# Reading a minibinder's interface with Exosporium protein C

A histidine sits on a strand of Exosporium protein C, from Bacillota, with a helix of our 63-residue minibinder lying across it. Nearby, the binder's first strand pairs with a target strand, backbone to backbone. Every structure and every effect on binding described here is a computed prediction, not a measurement.

Target sequence: MALINYNRSILTNLRNGVSIPVTSTPRRIMEFGLFIDNPVNFVELLTTVGWDVTNVELRSNQPNQPTLQIEVRMDGTTVGSTTQESISNNEDEPLEMTTKFQTVLTNVSAGHHVFQVFVSNTQPEQGDITISGPANVSGKLIRNS

Starting binder: DGGVVVSMSLPESFFETYSNEELLAHAEDQAERMLEMSKGEDDADEVRESADEFIEKIEEYVQ

All substitutions are in the binder. Each mutant is made from the running best and compared with it, and only an improvement is carried forward.

## The first strand and its surroundings

Q: Binder Gly2, in the opening loop, has no steady target contact. In the model, does glycine 2 to serine tighten or loosen the complex?

A: Neither; the modelled complex is about as tight as before. Ser2 gains a backbone hydrogen bond to target Arg27, apparently worth little so near the chain's end.

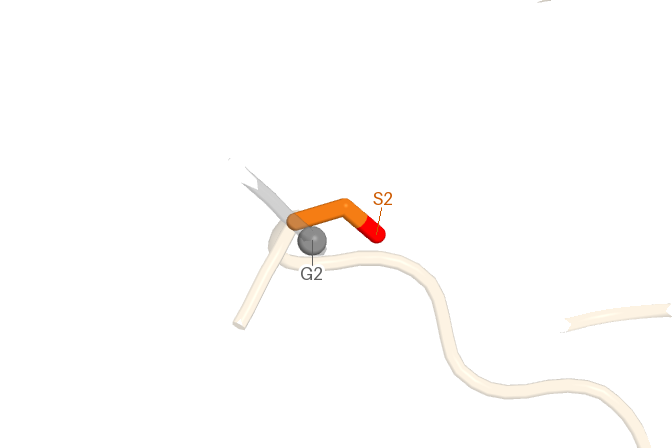
Glycine 2 to serine, with the old side chain gray and the new one orange; target residues, blue in close-ups, are too distant to appear here. Throughout, dashed lines are the polar contacts of just the one model drawn; the discussion ignores those that don't recur across predictions.

Q: Binder Met37, on the second helix, rests against target Asp75 and Val114. Does methionine 37 to tryptophan weaken or strengthen the predicted grip?

A: Neither; the predicted grip is essentially unchanged. Trp37 keeps both contacts, reaches target Gly76 and makes a backbone hydrogen bond to Gln116, while binder Glu41 meets target Arg28. More contact need not mean a better design.

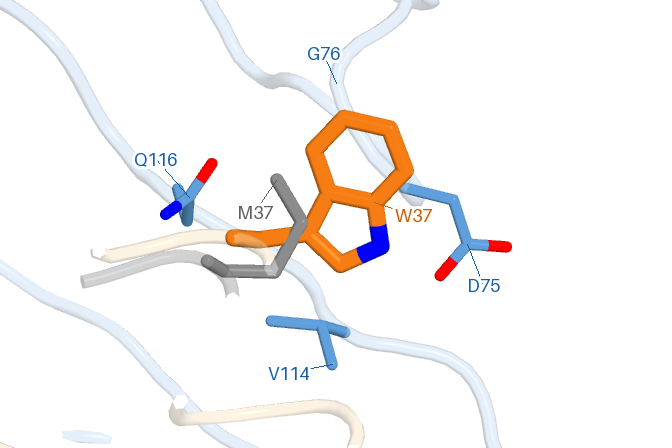
Methionine 37 to tryptophan, with target Asp75, Gly76, Val114 and Gln116.

Q: Binder Val5, in the first strand, touches target Ile10 and Leu11, and its backbone bonds to Ser9, Ile29 and Glu31. If built, would the valine 5 to alanine mutant outbind the running best?

A: Most likely, yes, by a large predicted margin, and it becomes the running best. Ala5 keeps the backbone bonds and target Leu11 but releases Ile10, and binder Met34 leaves target Gly33. Valine branches at its beta carbon, right beside the backbone, and removing that branch may let the strands settle together.

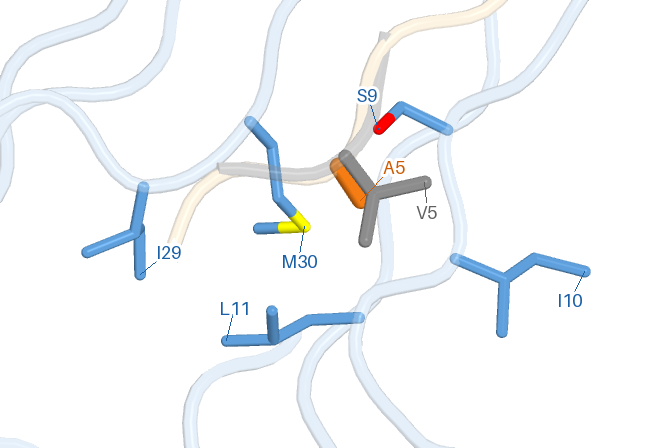
Valine 5 to alanine, with target Ser9, Ile10, Leu11 and Ile29.

Q: Binder Pro11, in a loop, lies against target Asn5, and binder Asp29, on the second helix, against target His112. Do proline 11 to leucine and aspartate 29 to serine improve predicted affinity?

A: No, predicted affinity is far poorer, and the binder cannot be placed reliably. Losing proline's rigidity or weakening the helix with serine could each be responsible.

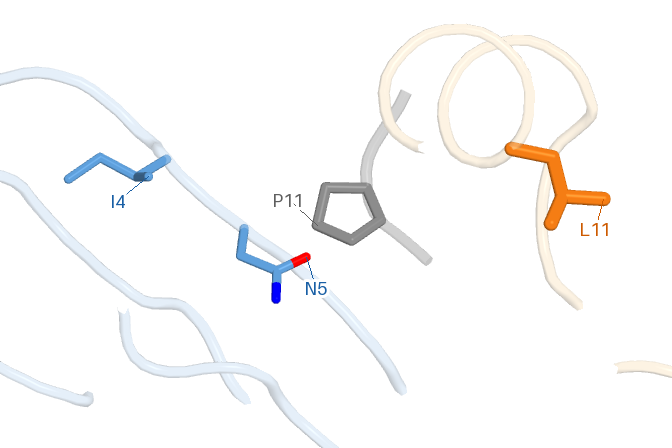
Proline 11 to leucine, overlaid on the earlier pose, with target Ile4 and Asn5.

Q: Binder Val4, in the strand, nestles against target Arg28, Ile29 and Met30, while binder Ser38, on the second helix, grazes that arginine. Do valine 4 to alanine and serine 38 to lysine tighten or loosen the modelled complex?

A: They loosen it greatly, leaving no dependable predicted arrangement. Alanine may give up useful packing, or lysine may repel target Arg28; this pair cannot tell us which.

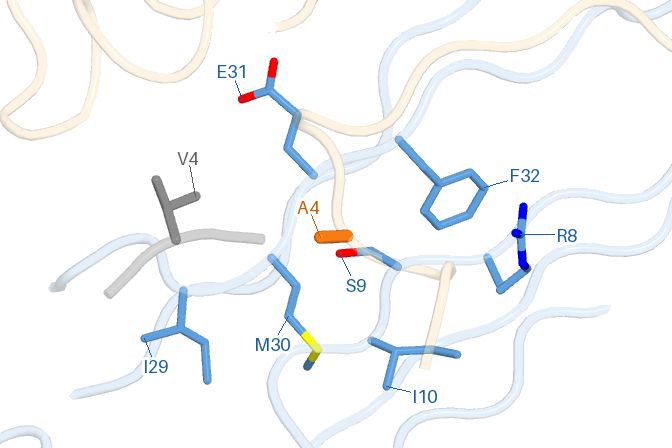
Valine 4 to alanine, overlaid on the earlier pose, with target Ile29, Met30 and Glu31.

## The second helix and the strand beside it

Q: Binder Asp29 and Arg33 both lean on target His112, and the arginine also hydrogen-bonds to its backbone. Do aspartate 29 to leucine and arginine 33 to threonine weaken or strengthen the computed grip?

A: They weaken it in the model. Leu29 still touches target His112, but Thr33 contacts Val114 instead, and binder His26 loses its backbone bond to the target histidine. Thinner hydrogen bonding there is a plausible cause.

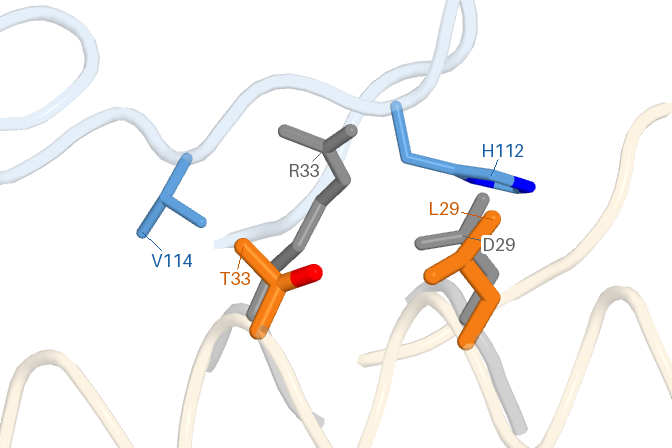
Aspartate 29 to leucine and arginine 33 to threonine, with target His112 and Val114.

Q: Binder Ala5 touches target Leu11, and binder Glu41, in a loop, brushes target Arg28. Would a mutant with alanine 5 to aspartate and glutamate 41 to tyrosine beat the running best?

A: Probably not; they are predicted to be even. Asp5 preserves the strand pairing and adds hydrogen bonds to target Ser9 and the Ile10 backbone. Tyr41 lies against target Arg28 and Phe118. The cost of stripping water from aspartate may cancel these gains.

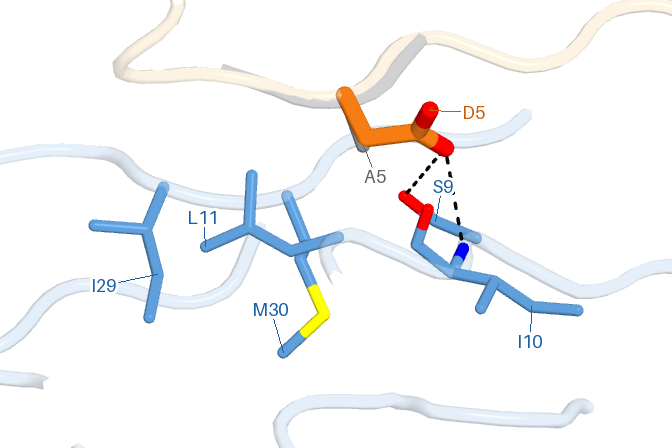
Alanine 5 to aspartate, with target Ser9, Ile10 and Leu11.

Q: Binder Ser7, in the strand, hydrogen-bonds to target Asn7 and the backbones of Arg8, Glu31 and Gly33. Binder Met34, on the second helix, covers target Glu31, Phe32 and Val114. Do serine 7 to asparagine and methionine 34 to isoleucine improve predicted affinity?

A: Yes, predicted affinity is better, and both join the running best. The new asparagine keeps serine's partners except target Gly33, while Ile34 touches only target Val114. Binder Val6, His26 and Glu41 gain packing against target Glu31, His112 and Arg28, respectively, though binder Gln30 loses a hydrogen bond. The interface may be seating better overall, but neither substitution can claim the credit alone.

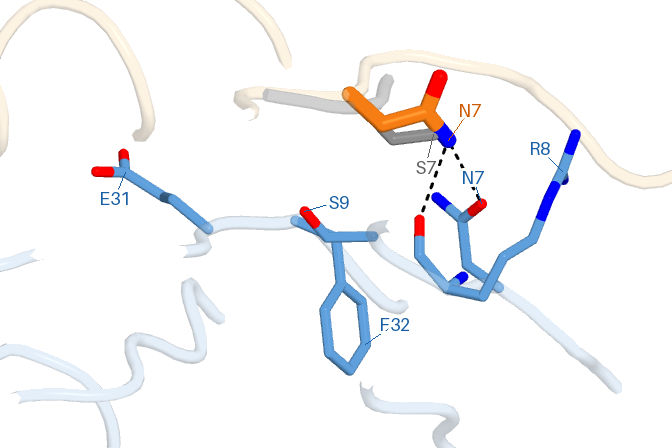
Serine 7 to asparagine, with target Asn7, Arg8 and Glu31.

Q: Binder Val6, in the strand, presses against target Glu31, which binder Ser38 now skims. In the model, do valine 6 to isoleucine and serine 38 to aspartate tighten or loosen the complex?

A: They loosen the modelled complex sharply, and no trustworthy placement emerges. Extra bulk or a negative charge near target Glu31 could be the trouble.

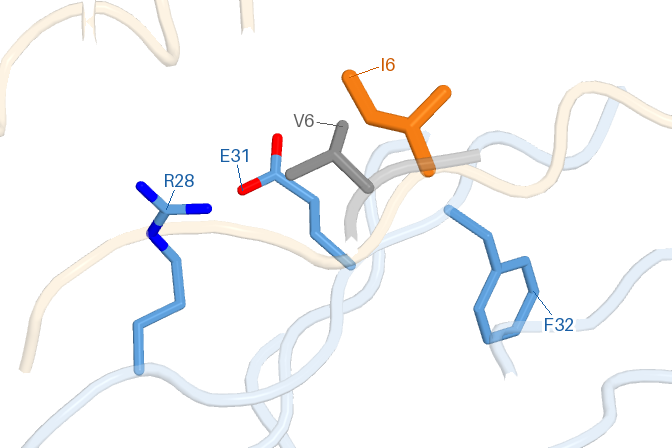
Valine 6 to isoleucine, overlaid on the earlier pose, with target Arg28, Glu31 and Phe32.

Q: Binder Ala5 touches target Leu11 and pairs with Ile29 and Glu31. Binder Arg33 holds target His112 and forms a salt bridge with Asp75. Do alanine 5 to threonine and arginine 33 to tyrosine weaken or strengthen the predicted grip?

A: The predicted grip is much weaker. Thr5 trades target Leu11 for Ile10 and loses the Ile29 pairing. Tyr33 spreads over target Asp75, His112, His113 and Val114, but lacks the salt bridge and the bond to the histidine's backbone. Threonine branches like valine, which may hurt, although the lost arginine could matter as much.

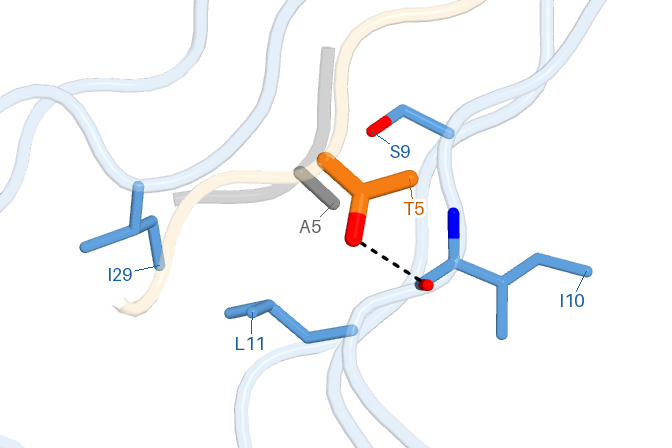
Alanine 5 to threonine, with target Ser9, Ile10, Leu11 and Ile29.

Q: Binder Val4 sits against target Arg28 and Ile29, and binder Ala5 against target Leu11. If built, would a mutant with valine 4 to asparagine and alanine 5 to glycine outbind the running best?

A: Probably not; it is predicted to fall far short, with no clear way of docking. Both substitutions remove nonpolar surface and favor strand structure less, so the pairing may fray.

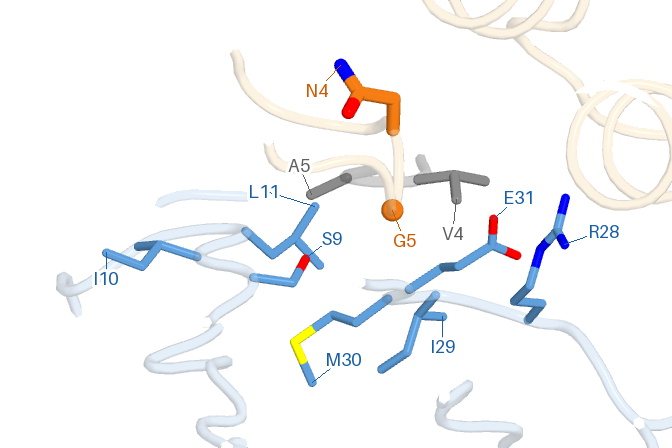
Valine 4 to asparagine and alanine 5 to glycine, with target Leu11, Arg28, Ile29 and Glu31.

## Around the target's Arg28, Glu31 and His112

Q: Binder Ser38 makes only glancing contact with target Glu31. Does serine 38 to aspartate, by itself, improve predicted affinity?

A: No, predicted affinity is far poorer, and the binder's position becomes uncertain. In this background, repulsion from target Glu31 may go uncompensated. The aspartate alone could account for the earlier result with binder Ile6, leaving that isoleucine's effect unknown.

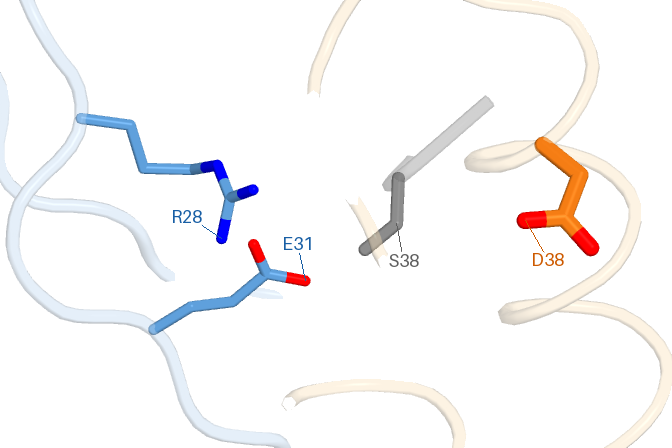
Serine 38 to aspartate, overlaid on the earlier pose, with target Arg28 and Glu31.

Q: Binder Gly2 just reaches target Leu11, and binder Gln30, on the second helix, fits against target Gly33 and His112. Do glycine 2 to glutamate and glutamine 30 to tyrosine tighten or loosen the modelled complex?

A: They loosen it severely, and the model offers no convincing fit. The ring may be too bulky for glutamine's place, though the loop substitution cannot be cleared.

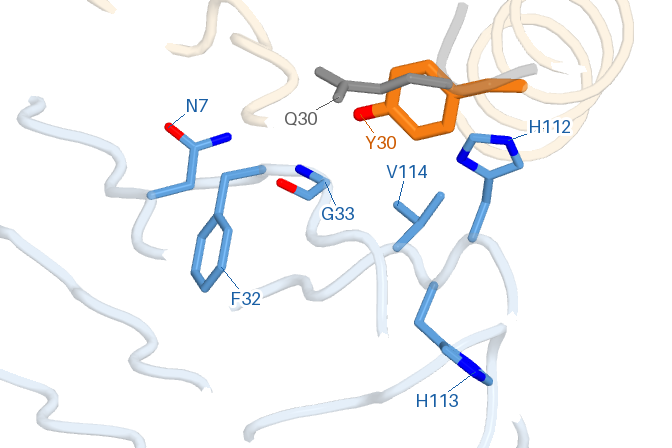
Glutamine 30 to tyrosine, with target Phe32, Gly33, His112 and Val114.

Q: Binder Asp43, in the loop after the second helix, forms a salt bridge with target Arg28. Does aspartate 43 to valine weaken or strengthen the computed grip?

A: It weakens the computed grip greatly. Val43 hardly reaches the arginine, and binder Glu41 and His26 lose packing. New hydrogen bonds from binder Asn7, Gln30 and Ser38 do not compensate, suggesting that the charge pair anchors this loop.

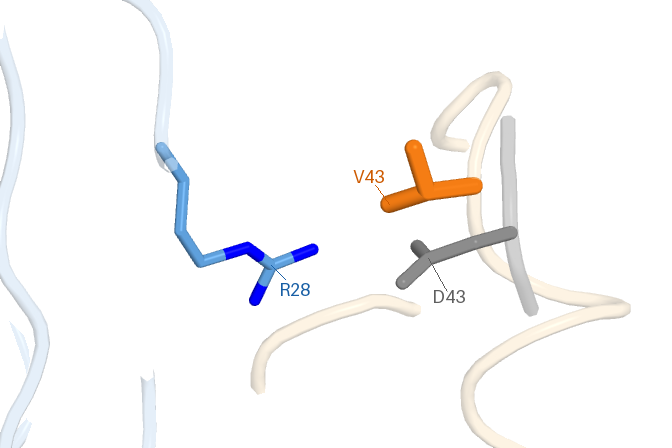
Aspartate 43 to valine, with target Arg28.

Q: Binder Arg33 pairs with target Asp75, lies along His112 and bonds to its backbone. Would the arginine 33 to lysine mutant beat the running best?

A: Probably not; the prediction is a tie. Lys33 retains only the bond to the histidine's backbone, while binder Ile34 gains contact with target Glu31. This salt bridge seems dispensable when a long, positive hydrogen-bond donor remains.

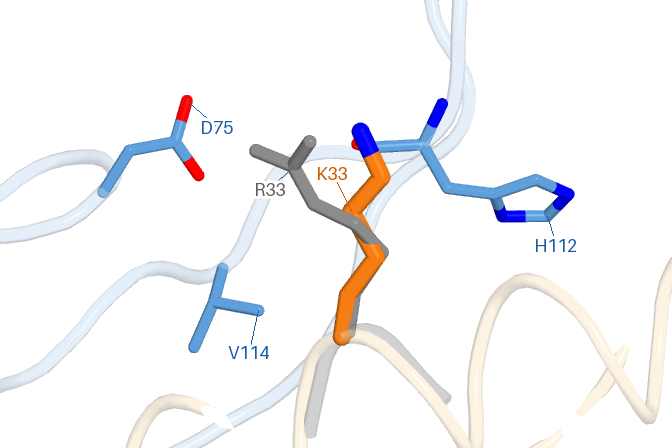
Arginine 33 to lysine, with target Asp75, His112 and Val114.

## Along the target's amino-terminal strand and beyond

Q: Binder Gly3, in the opening loop, lightly touches target Leu11, Ile20 and Arg27 through Ile29. Binder Asn7 bonds to target Asn7, Arg8 and Glu31. Do glycine 3 to alanine and asparagine 7 to serine improve predicted affinity?

A: No, predicted affinity is poorer. Ser7 regains the pairing with target Gly33, but Ala3 loses touch with target Leu11 and Ile29, and binder His26 no longer packs against target His112. Either glycine's flexibility or the seating that accompanies asparagine may be missed.

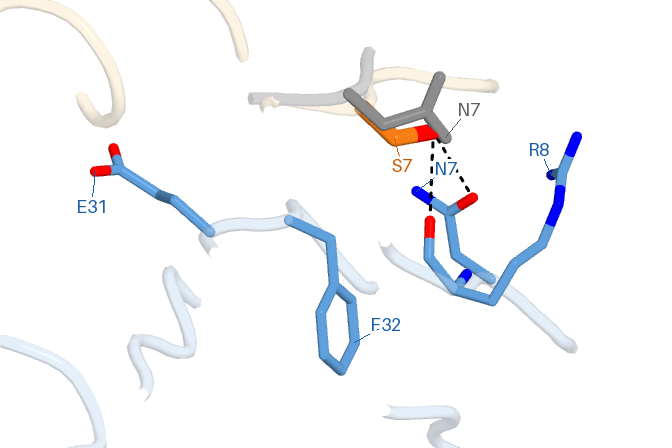
Asparagine 7 to serine, with target Asn7, Arg8, Glu31 and Phe32.

Q: The methyl group of binder Ala5 meets target Leu11. In the model, does alanine 5 to glutamate tighten or loosen the complex?

A: Neither; modelled binding is about the same. Glu5 keeps the backbone bonds and stretches along target Ser9, Ile10 and Leu11. Length and charge are tolerated, supporting the idea that branching beside the backbone is valine's drawback.

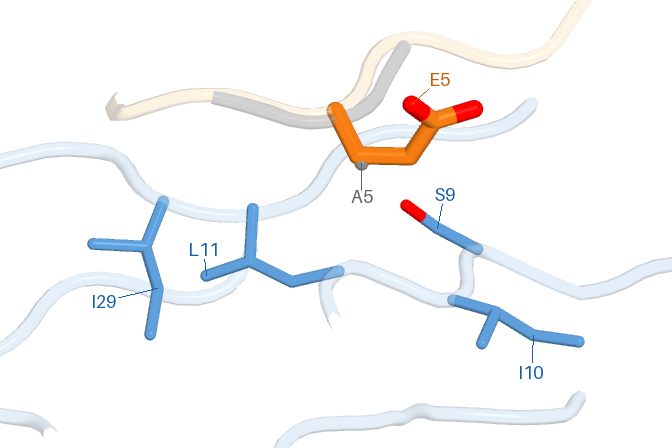
Alanine 5 to glutamate, with target Ser9, Ile10, Leu11 and Ile29.

Q: Binder Phe14, on the first helix, rests on target Asn5 and Phe35, and binder Ser38 grazes target Glu31. Do phenylalanine 14 to methionine and serine 38 to aspartate weaken or strengthen the predicted grip?

A: They strengthen the predicted grip, and both are kept. Met14 retains phenylalanine's partners, and neighboring binder Ser13 gains hydrogen bonds to target Asn5 and the Ile4 backbone. Asp38 forms a salt bridge with target Arg28 and a hydrogen bond to Gln116, despite the like charge of nearby Glu31. Since the aspartate alone is so damaging, flexible methionine may allow a seating in which it finds these partners. Methionine alone is untested.

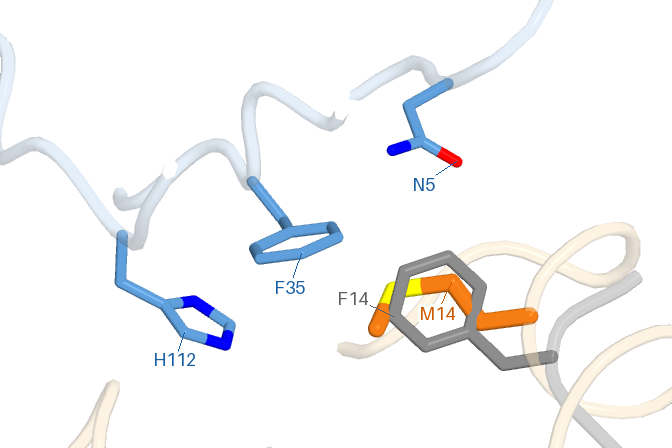
Phenylalanine 14 to methionine, with target Asn5, Phe35 and His112.

## The whole interface

This last mutant is the overall best, differing from the start by Ala5, Asn7, Met14, Ile34 and Asp38. It is predicted to bind far better than the starting design, with a confidently modelled interface.

Final binder: DGGVAVNMSLPESMFETYSNEELLAHAEDQAERILEMDKGEDDADEVRESADEFIEKIEEYVQ

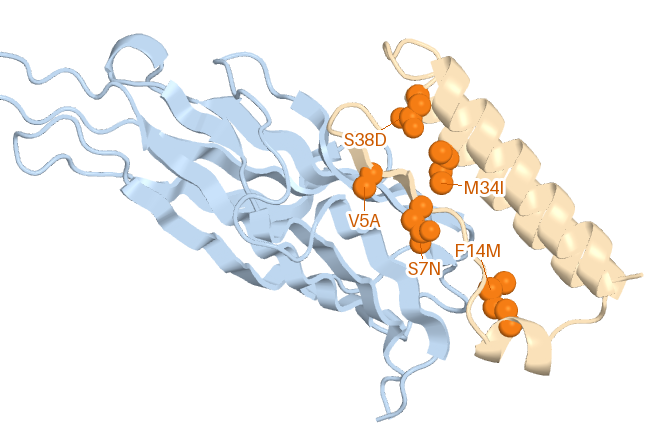
The final complex, with the target pale blue, the binder pale orange and side chains that differ from the start as orange spheres.

The predictions favor a binder strand paired with target Ile29 and Glu31. Binder position 5 does well with alanine and tolerates glutamate, but appears to dislike beta branching. Valine at 4 supplies nonpolar packing and asparagine at 7 supplies hydrogen bonds, though both are judged only from paired substitutions.

Over target His112 and Val114, the favored helix carries His26, Asp29, Gln30, a long positive donor at 33, and nonpolar side chains at 34 and 37. Target Arg28 is best met by acidic residues, most clearly binder Asp43. Binder Asp38 is favored only alongside Met14, so the two should travel together.

The predictions argue against removing the charge at binder position 43 or adding aspartate at 38 alone. More tentatively, they discourage a floppier strand, the loss of binder Pro11 and a bulky ring at position 30.